# Designing a minibinder for yeast VPS28

The target is the C-terminal domain of vacuolar protein sorting-associated protein 28 (VPS28) from Saccharomyces cerevisiae.

Target sequence: FNAKYVAEATGNFITVMDALKLNYNAKDQLHPLLAELLISINRVTRDDFENRSKLIDWIVRINKLSIGDTLTETQIRELLFDLELAYKSFYALLD

The site is mostly helical. It runs along the target's V6, A7, T10, I14, T15 and M17, reaches a loop at Y24, and includes Y87 and Y91 near the C-terminus. The binder has 69 residues and meets this surface mainly through helices 1, 2 and 4.

Starting binder: SLKARMIEILAEKLDEAESPAAIKRLLSKFFDWFMNGGSDEELLEILDGDEDGVEVVIEFREAWIEENA

Folding the sequences together gives this model.
Amino acid sequence: FNAKYVAEATGNFITVMDALKLNYNAKDQLHPLLAELLISINRVTRDDFENRSKLIDWIVRINKLSIGDTLTETQIRELLFDLELAYKSFYALLD
Amino acid sequence: SLKARMIEILAEKLDEAESPAAIKRLLSKFFDWFMNGGSDEELLEILDGDEDGVEVVIEFREAWIEENA
Repeated sequence: FNAKYVAEATGNFITVMDALKLNYNAKDQLHPLLAELLISINRVTRDDFENRSKLIDWIVRINKLSIGDTLTETQIRELLFDLELAYKSFYALLD
Repeated sequence: SLKARMIEILAEKLDEAESPAAIKRLLSKFFDWFMNGGSDEELLEILDGDEDGVEVVIEFREAWIEENA
């Protein structure tokens, strides 16, 4: 794996999760962050890992929202949990 | 950008890591430090004494919090 790509993906995990903790819940705030995260993950590996498909599902779900729509507090907590698990599974692949 | 500078620091430390276990430990500690608001001393230890790298990462975190708080 490429150390720069791994560092980029890690930075993107940090910024997406920190935004959610700061209560960013709007489509136009979250979609770009999640898309950049997925792109950076794909540069590191094409292999599947736990919760990769859930991240894709979240991007699709958020993309279908109308402009000005927001995620609920429950959805933000679910996304945070899914991201934390995805990160742990992601770096476990780096053997 | 500050994010790009932080990413370069982390990439350098990842390249210097001698084993997969060291890589995983670095990633786990760095992530936890950032998300949990760790001290400058903790970050210095994580970055293996790289004072310039610590300054970059702290600068990014402060700018990130200011922009998004």

All structures and outcomes here are computed rather than measured, with each design judged at its predicted interface. Each mutant is built from and compared with the template, meaning the best design so far. Replacements are always in the binder.

## 1. M6->Y/K24->R/M35->V/W64->E

Problem: What happens when these replacements alter all three contacting helices?

Solution: The mutant is predicted to bind far worse. In the template, M35 lies against the target's I14, M17, D18 and K21, while binder W64 covers target T15 and hydrogen-bonds to D18. The mutant cannot be placed reliably, and no single replacement can be blamed.

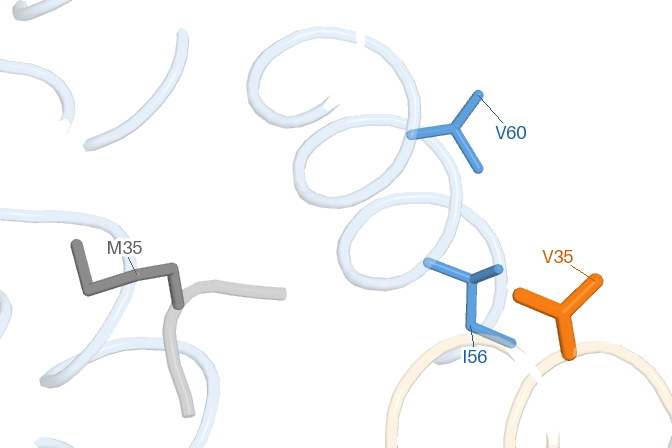
M35->V near target I56 and V60, with the old binder overlaid on the new pose (old side chain gray, new orange, target residues blue). In every panel, a dashed line is a polar contact in that particular model; the text counts only contacts that most of the models share.

## 2. E8->Y/I23->V/K24->I/E67->A

Problem: How does the binder fare with three charges removed and an isoleucine shortened?

Solution: Affinity is expected to fall sharply. The template's I23 meets target F1, and its K24 touches target Y91 and forms a salt bridge with D95. Isoleucine cannot make that bridge, but without a dependable pose the cause stays open.

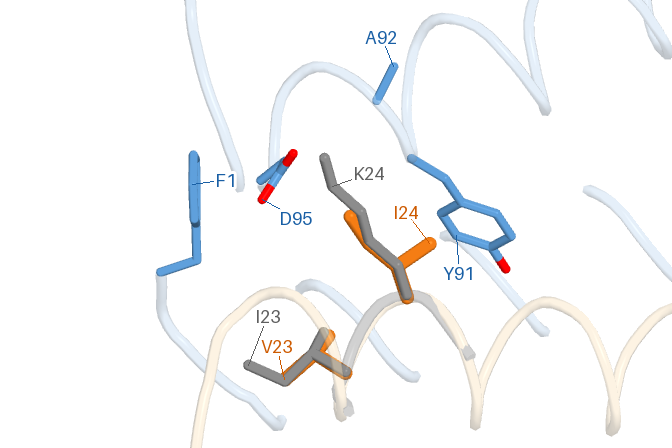
K24->I and I23->V with target F1, Y91, A92 and D95.

## 3. E8->F/A11->T/K24->V/W64->D

Problem: What about valine at 24 and aspartate at 64, alongside two helix 1 replacements?

Solution: By the model, binding is far less likely. The replacements alter binder A11, which touches target K4, as well as the contact residues K24 and W64. Again, no trustworthy complex emerges to explain the result.

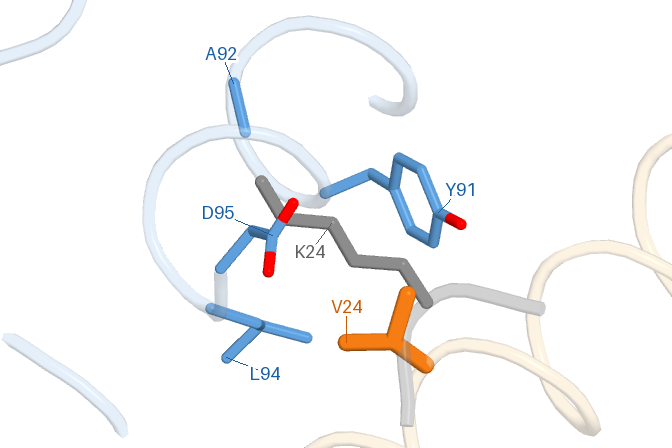
K24->V with target Y91, A92, L94 and D95.

## 4. I23->A

Problem: What does trimming this helix 2 side chain to a methyl group do?

Solution: It is expected to enhance affinity, and the mutant becomes the template. Alanine still touches target F1. The binder's contacts with target D95 disappear, but its K24 gains hydrogen bonds to the backbone of target Y91 and L94, and its L27 reaches Y91. The smaller residue may let helix 2 settle differently.

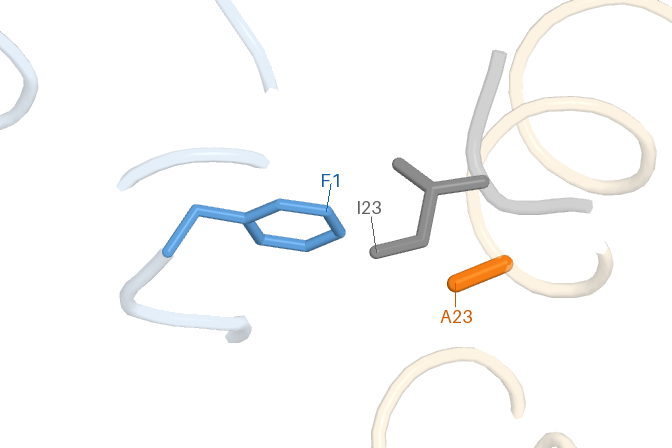
I23->A beside target F1.

## 5. F31->Y

Problem: Does adding a hydroxyl to this helix 2 ring matter?

Solution: Predicted binding is about the same, so the template stays. Both rings rest against target I14, M17 and Y87, suggesting that the shared ring does the work.

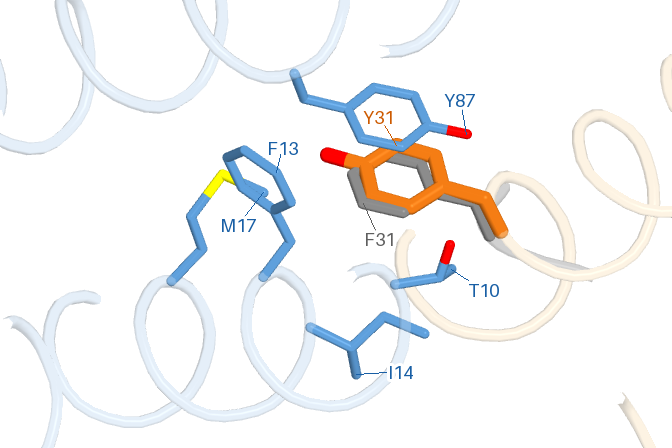
F31->Y with target T10, F13, I14, M17 and Y87.

## 6. D15->E/F31->Y/W64->M/I65->K

Problem: What if that tyrosine comes with replacements in helices 1 and 4?

Solution: This mutant is predicted to bind better, and all four replacements carry forward. Binder E15 now reaches target A3, and binder K65 grazes target L22. At 64, methionine loses tryptophan's hydrogen bond to target D18 but still touches T15 and D18, and adds A19. Tyrosine alone makes little difference, which points to the other replacements without singling one out.

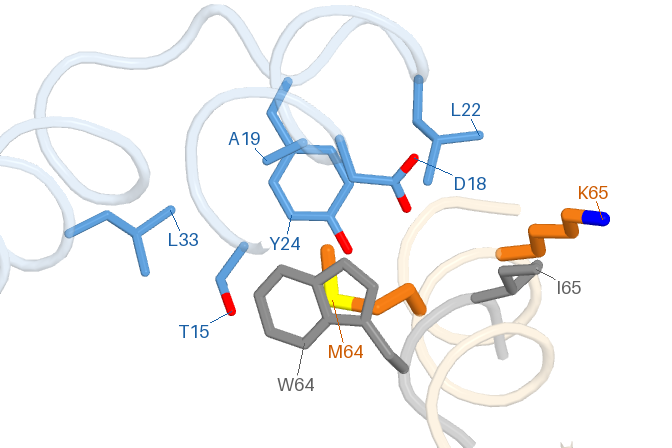
W64->M and I65->K with target T15, D18, A19, L22, Y24 and L33.

## 7. S28->M

Problem: What does a longer, nonpolar side chain do midway along helix 2?

Solution: Expected affinity hardly moves, and serine stays. Methionine keeps serine's contact with target Y91 and adds Y87, but binder Y31 loses target I14 and binder A23 loses target F1. The gains and losses may cancel.

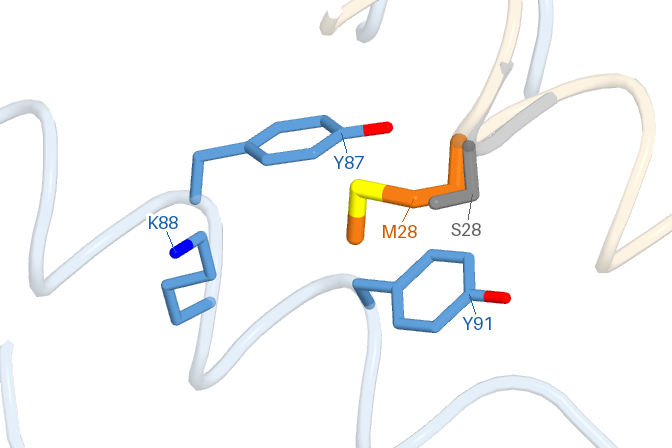
S28->M with target Y87, K88 and Y91.

## 8. N68->M

Problem: How does methionine compare with asparagine in the binder's tail?

Solution: The two are about equally likely to bind, by the model, and asparagine stays. Methionine adds target A19 to the contacts with L22 and Y24, but gives up a hydrogen bond to the L22 backbone, apparently an even trade.

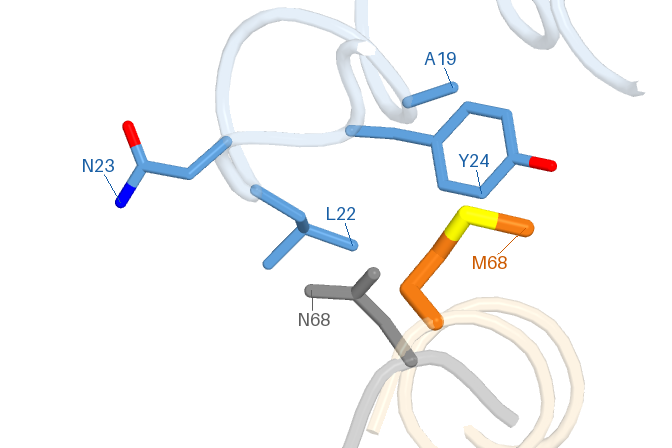
N68->M with target A19, L22, N23 and Y24.

## 9. F30->I

Problem: What follows when this helix 2 ring becomes a branched side chain?

Solution: Predicted binding is essentially unchanged, and the template is kept. Phenylalanine touches target I14, whereas isoleucine makes no lasting contact. Binder M64 now reaches I14, which may compensate.

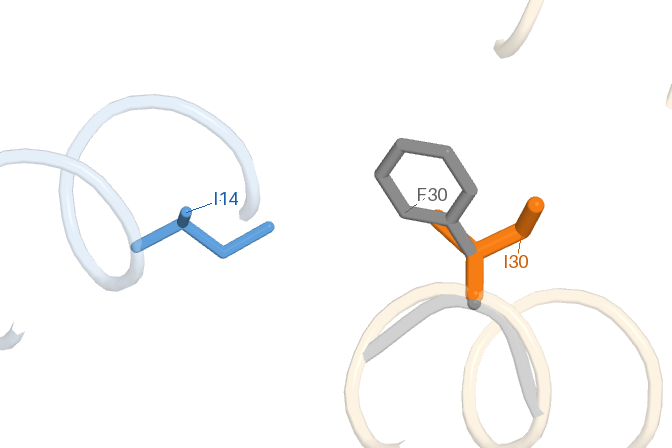
F30->I beside target I14.

## 10. M64->H

Problem: How does histidine serve at this helix 4 position?

Solution: It is expected to reduce affinity greatly. Methionine spans target T15, D18 and A19, while the histidine mutant has no reliable placement. A compact, polar ring may be a poor substitute for the nonpolar surface of methionine or tryptophan.

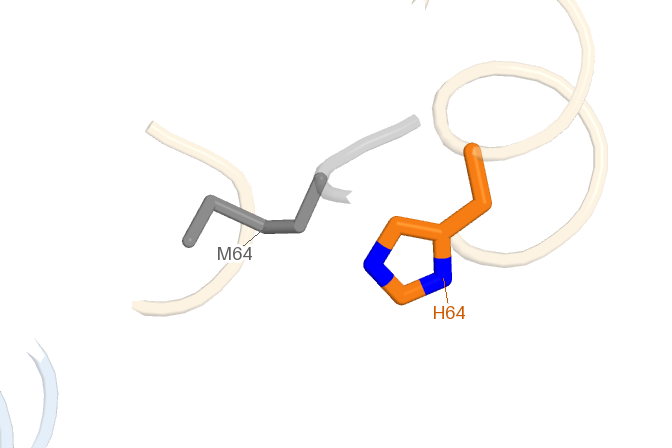
M64->H, with the old binder overlaid on the new pose.

## 11. L10->Q/L27->Y/M35->E/M64->L

Problem: What happens when three positions become more polar and 64 becomes leucine?

Solution: The model makes binding far less likely and leaves the pose uncertain. The template's L10 covers target A7 and T10, and its L27 covers target V6, T10 and Y91. Burying polar groups there could be costly, though the replacements at 35 and 64 may also contribute.

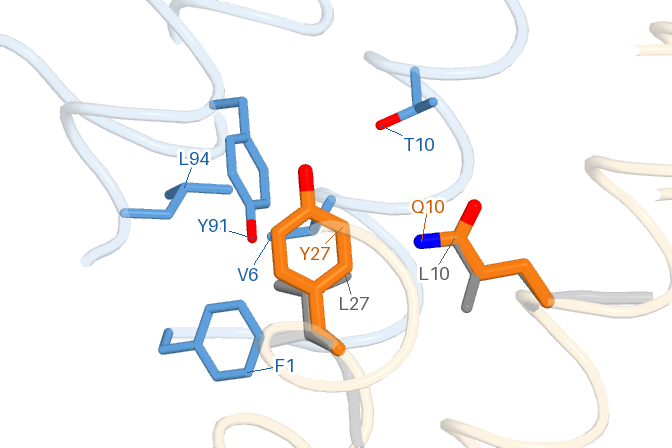
L27->Y and L10->Q with target F1, V6, T10, Y91 and L94, the old binder overlaid on the new pose.

## 12. E67->A

Problem: What comes of removing a charge at the end of helix 4?

Solution: The mutant is predicted to bind better and becomes the template. Both residues only brush target Y24, so local contacts do not explain the gain, although alanine generally favors helices. Elsewhere, binder I7, L14 and F60 gain contacts with target G11, A7 and T15, respectively. Mutant 2 includes this same replacement, showing how a group's result can mislead about one member.

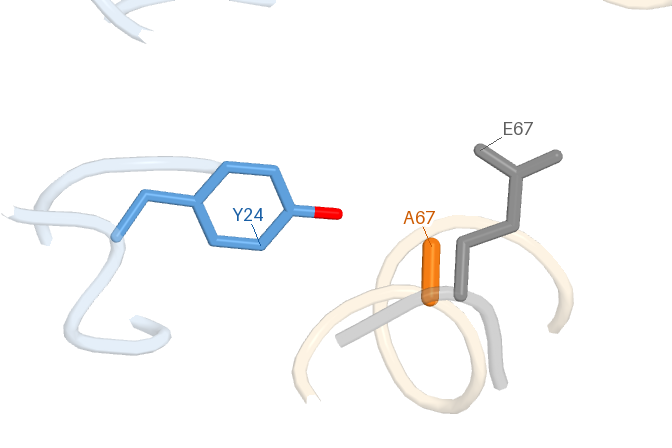
E67->A beside target Y24.

## 13. L14->V/F30->M/Y31->L/F60->T

Problem: What is the effect of replacing three aromatic rings and shortening a leucine?

Solution: A large drop in affinity is expected. Binder positions 30 and 60 lose their respective contacts with target I14 and T15, position 31 trades target M17 for F13, and position 14 shifts from target A7 to A3. Reduced nonpolar coverage is a plausible shared cause.

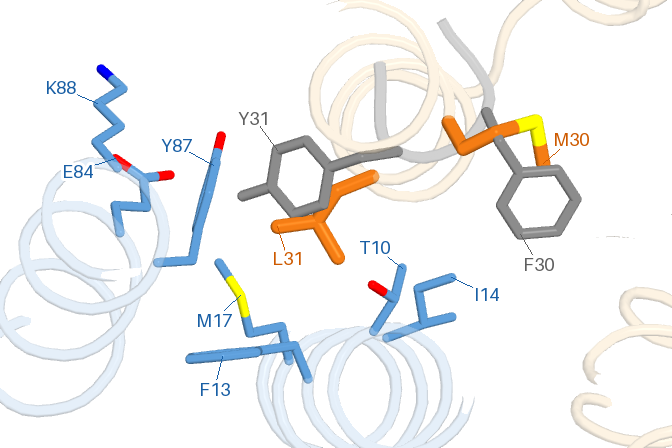
Y31->L and F30->M with target T10, F13, I14, M17, E84, Y87 and K88.

## 14. S28->A/M35->Q/D48->N/M64->W

Problem: What if tryptophan returns to 64 with three other replacements?

Solution: This combination is predicted to bind worse. Binder Q35 hydrogen-bonds to target K21 but lacks methionine's contact with I14, and binder W64 misses target A19 and a backbone hydrogen bond to Y24. Contacts at binder positions 28 and 48 do not change, making 35 and 64 the likelier causes.

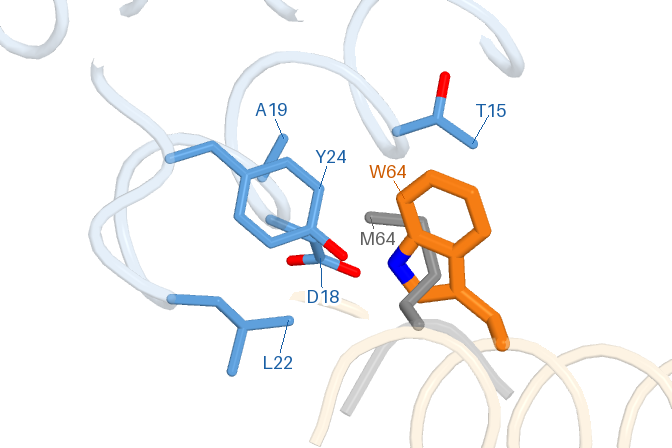
M64->W with target T15, D18, A19, L22 and Y24.

## 15. N68->Q

Problem: Does lengthening the tail's amide side chain make a difference?

Solution: Modelled affinity stays about level, and asparagine remains. Glutamine lies against target L22 and Y24 without the hydrogen bond to the L22 backbone. As with methionine here, that bond seems dispensable.

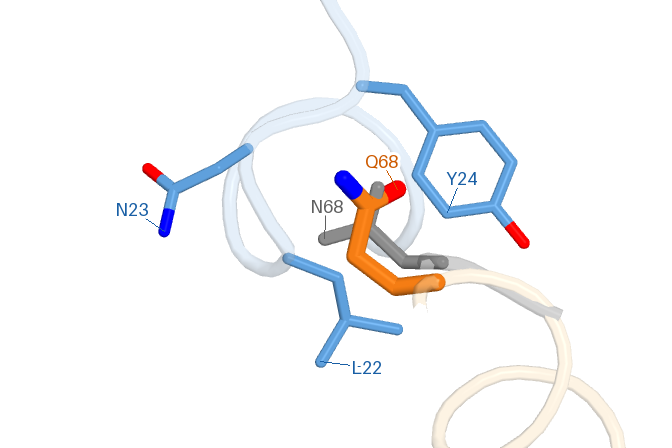
N68->Q with target L22, N23 and Y24.

## 16. L27->R

Problem: How does a long, positively charged residue fare in helix 2?

Solution: The mutant is much less likely to bind, by the model. Arginine keeps target Y91 and reaches L94, but abandons V6 and T10. Leucine seems to fill a largely nonpolar space between target helices, where a charge is hard to bury.

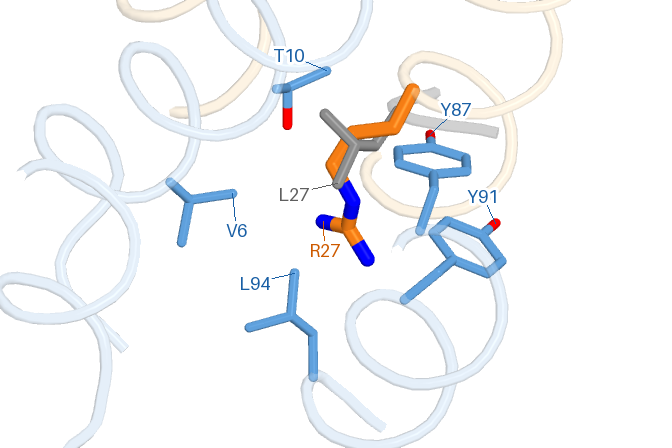
L27->R with target V6, T10, Y87, Y91 and L94.

## 17. M6->T

Problem: What does threonine do early in helix 1?

Solution: It is expected to reduce affinity. Methionine only skims target G11, and threonine makes no steady contact, so the effect is probably indirect. Binder K3 and I7 both lose contacts, perhaps because the beta-branched threonine unsettles their helix.

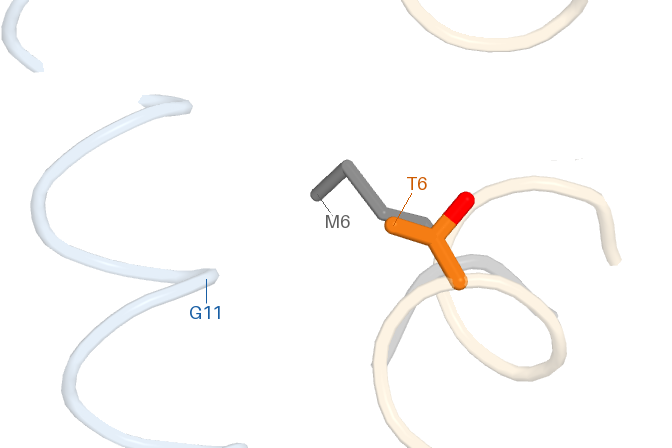
M6->T beside target G11.

## 18. K3->L

Problem: What happens when lysine near the binder's N-terminus becomes leucine?

Solution: The mutant is predicted to bind worse. Lysine hydrogen-bonds to target N12, touches T15 and forms a salt bridge with E36. Leucine meets only target G11, and its inability to make those polar bonds likely explains the loss.

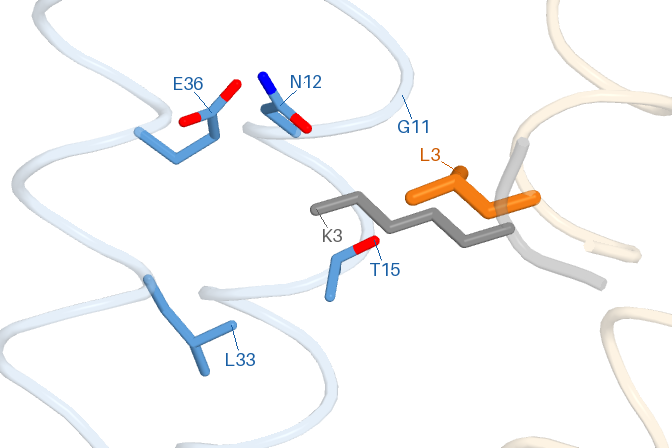
K3->L with target G11, N12, T15, L33 and E36.

## 19. Y31->L

Problem: What does leucine at 31 do on its own?

Solution: Predicted binding is far worse. Leucine retains target I14 and Y87 but loses M17, and binder K3 loses its salt bridge with target E36. Since phenylalanine and tyrosine perform alike, this spot appears to need a ring's size and shape as well as hydrophobicity.

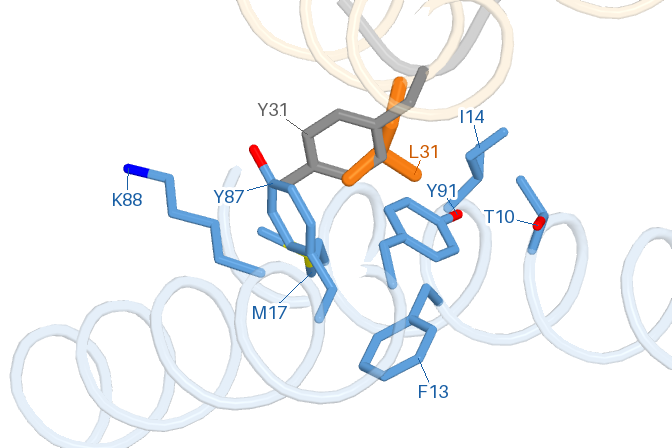
Y31->L with target T10, F13, I14, M17, Y87, K88 and Y91.

## What the predictions favor

The best design is mutant 12, which carries D15->E/I23->A/F31->Y/W64->M/I65->K/E67->A and is predicted to bind far better than the start, with a confidently modelled interface.

Final binder: SLKARMIEILAEKLEEAESPAAAKRLLSKFYDWFMNGGSDEELLEILDGDEDGVEVVIEFREAMKEANA

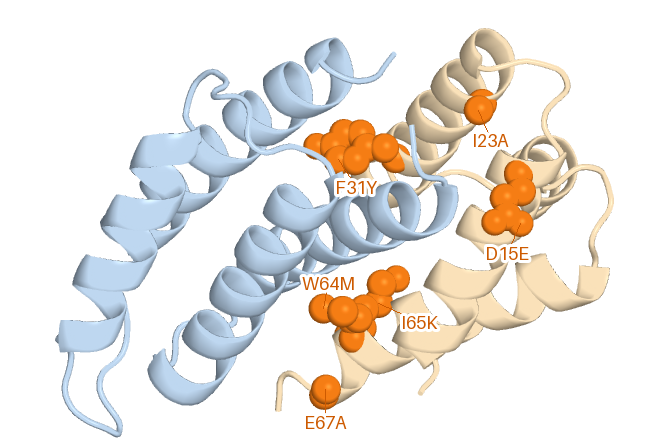
The final complex, with the target pale blue, the binder pale orange and side chains that differ from the start as orange spheres.

The predictions favor a nonpolar center on helix 2: leucine at binder position 27 against target V6, T10 and Y91, and an aromatic ring at 31 against target I14, M17 and Y87. Binder I7, L10, F34, M35 and F60 extend this surface, though none is tested alone. Methionine suits position 64, and the small alanine is preferred at 23 and 67.

At the edges, the modelled interface uses binder K3 to engage target N12 and E36, and binder K24 to reach the backbone of target Y91 and L94. Binder positions 28, 30 and 68 tolerate the single replacements tried, without gain. The predictions argue against arginine at 27, leucine at 31 or 3, histidine at 64 and threonine at 6, the last a reminder that a residue can matter while scarcely meeting the target.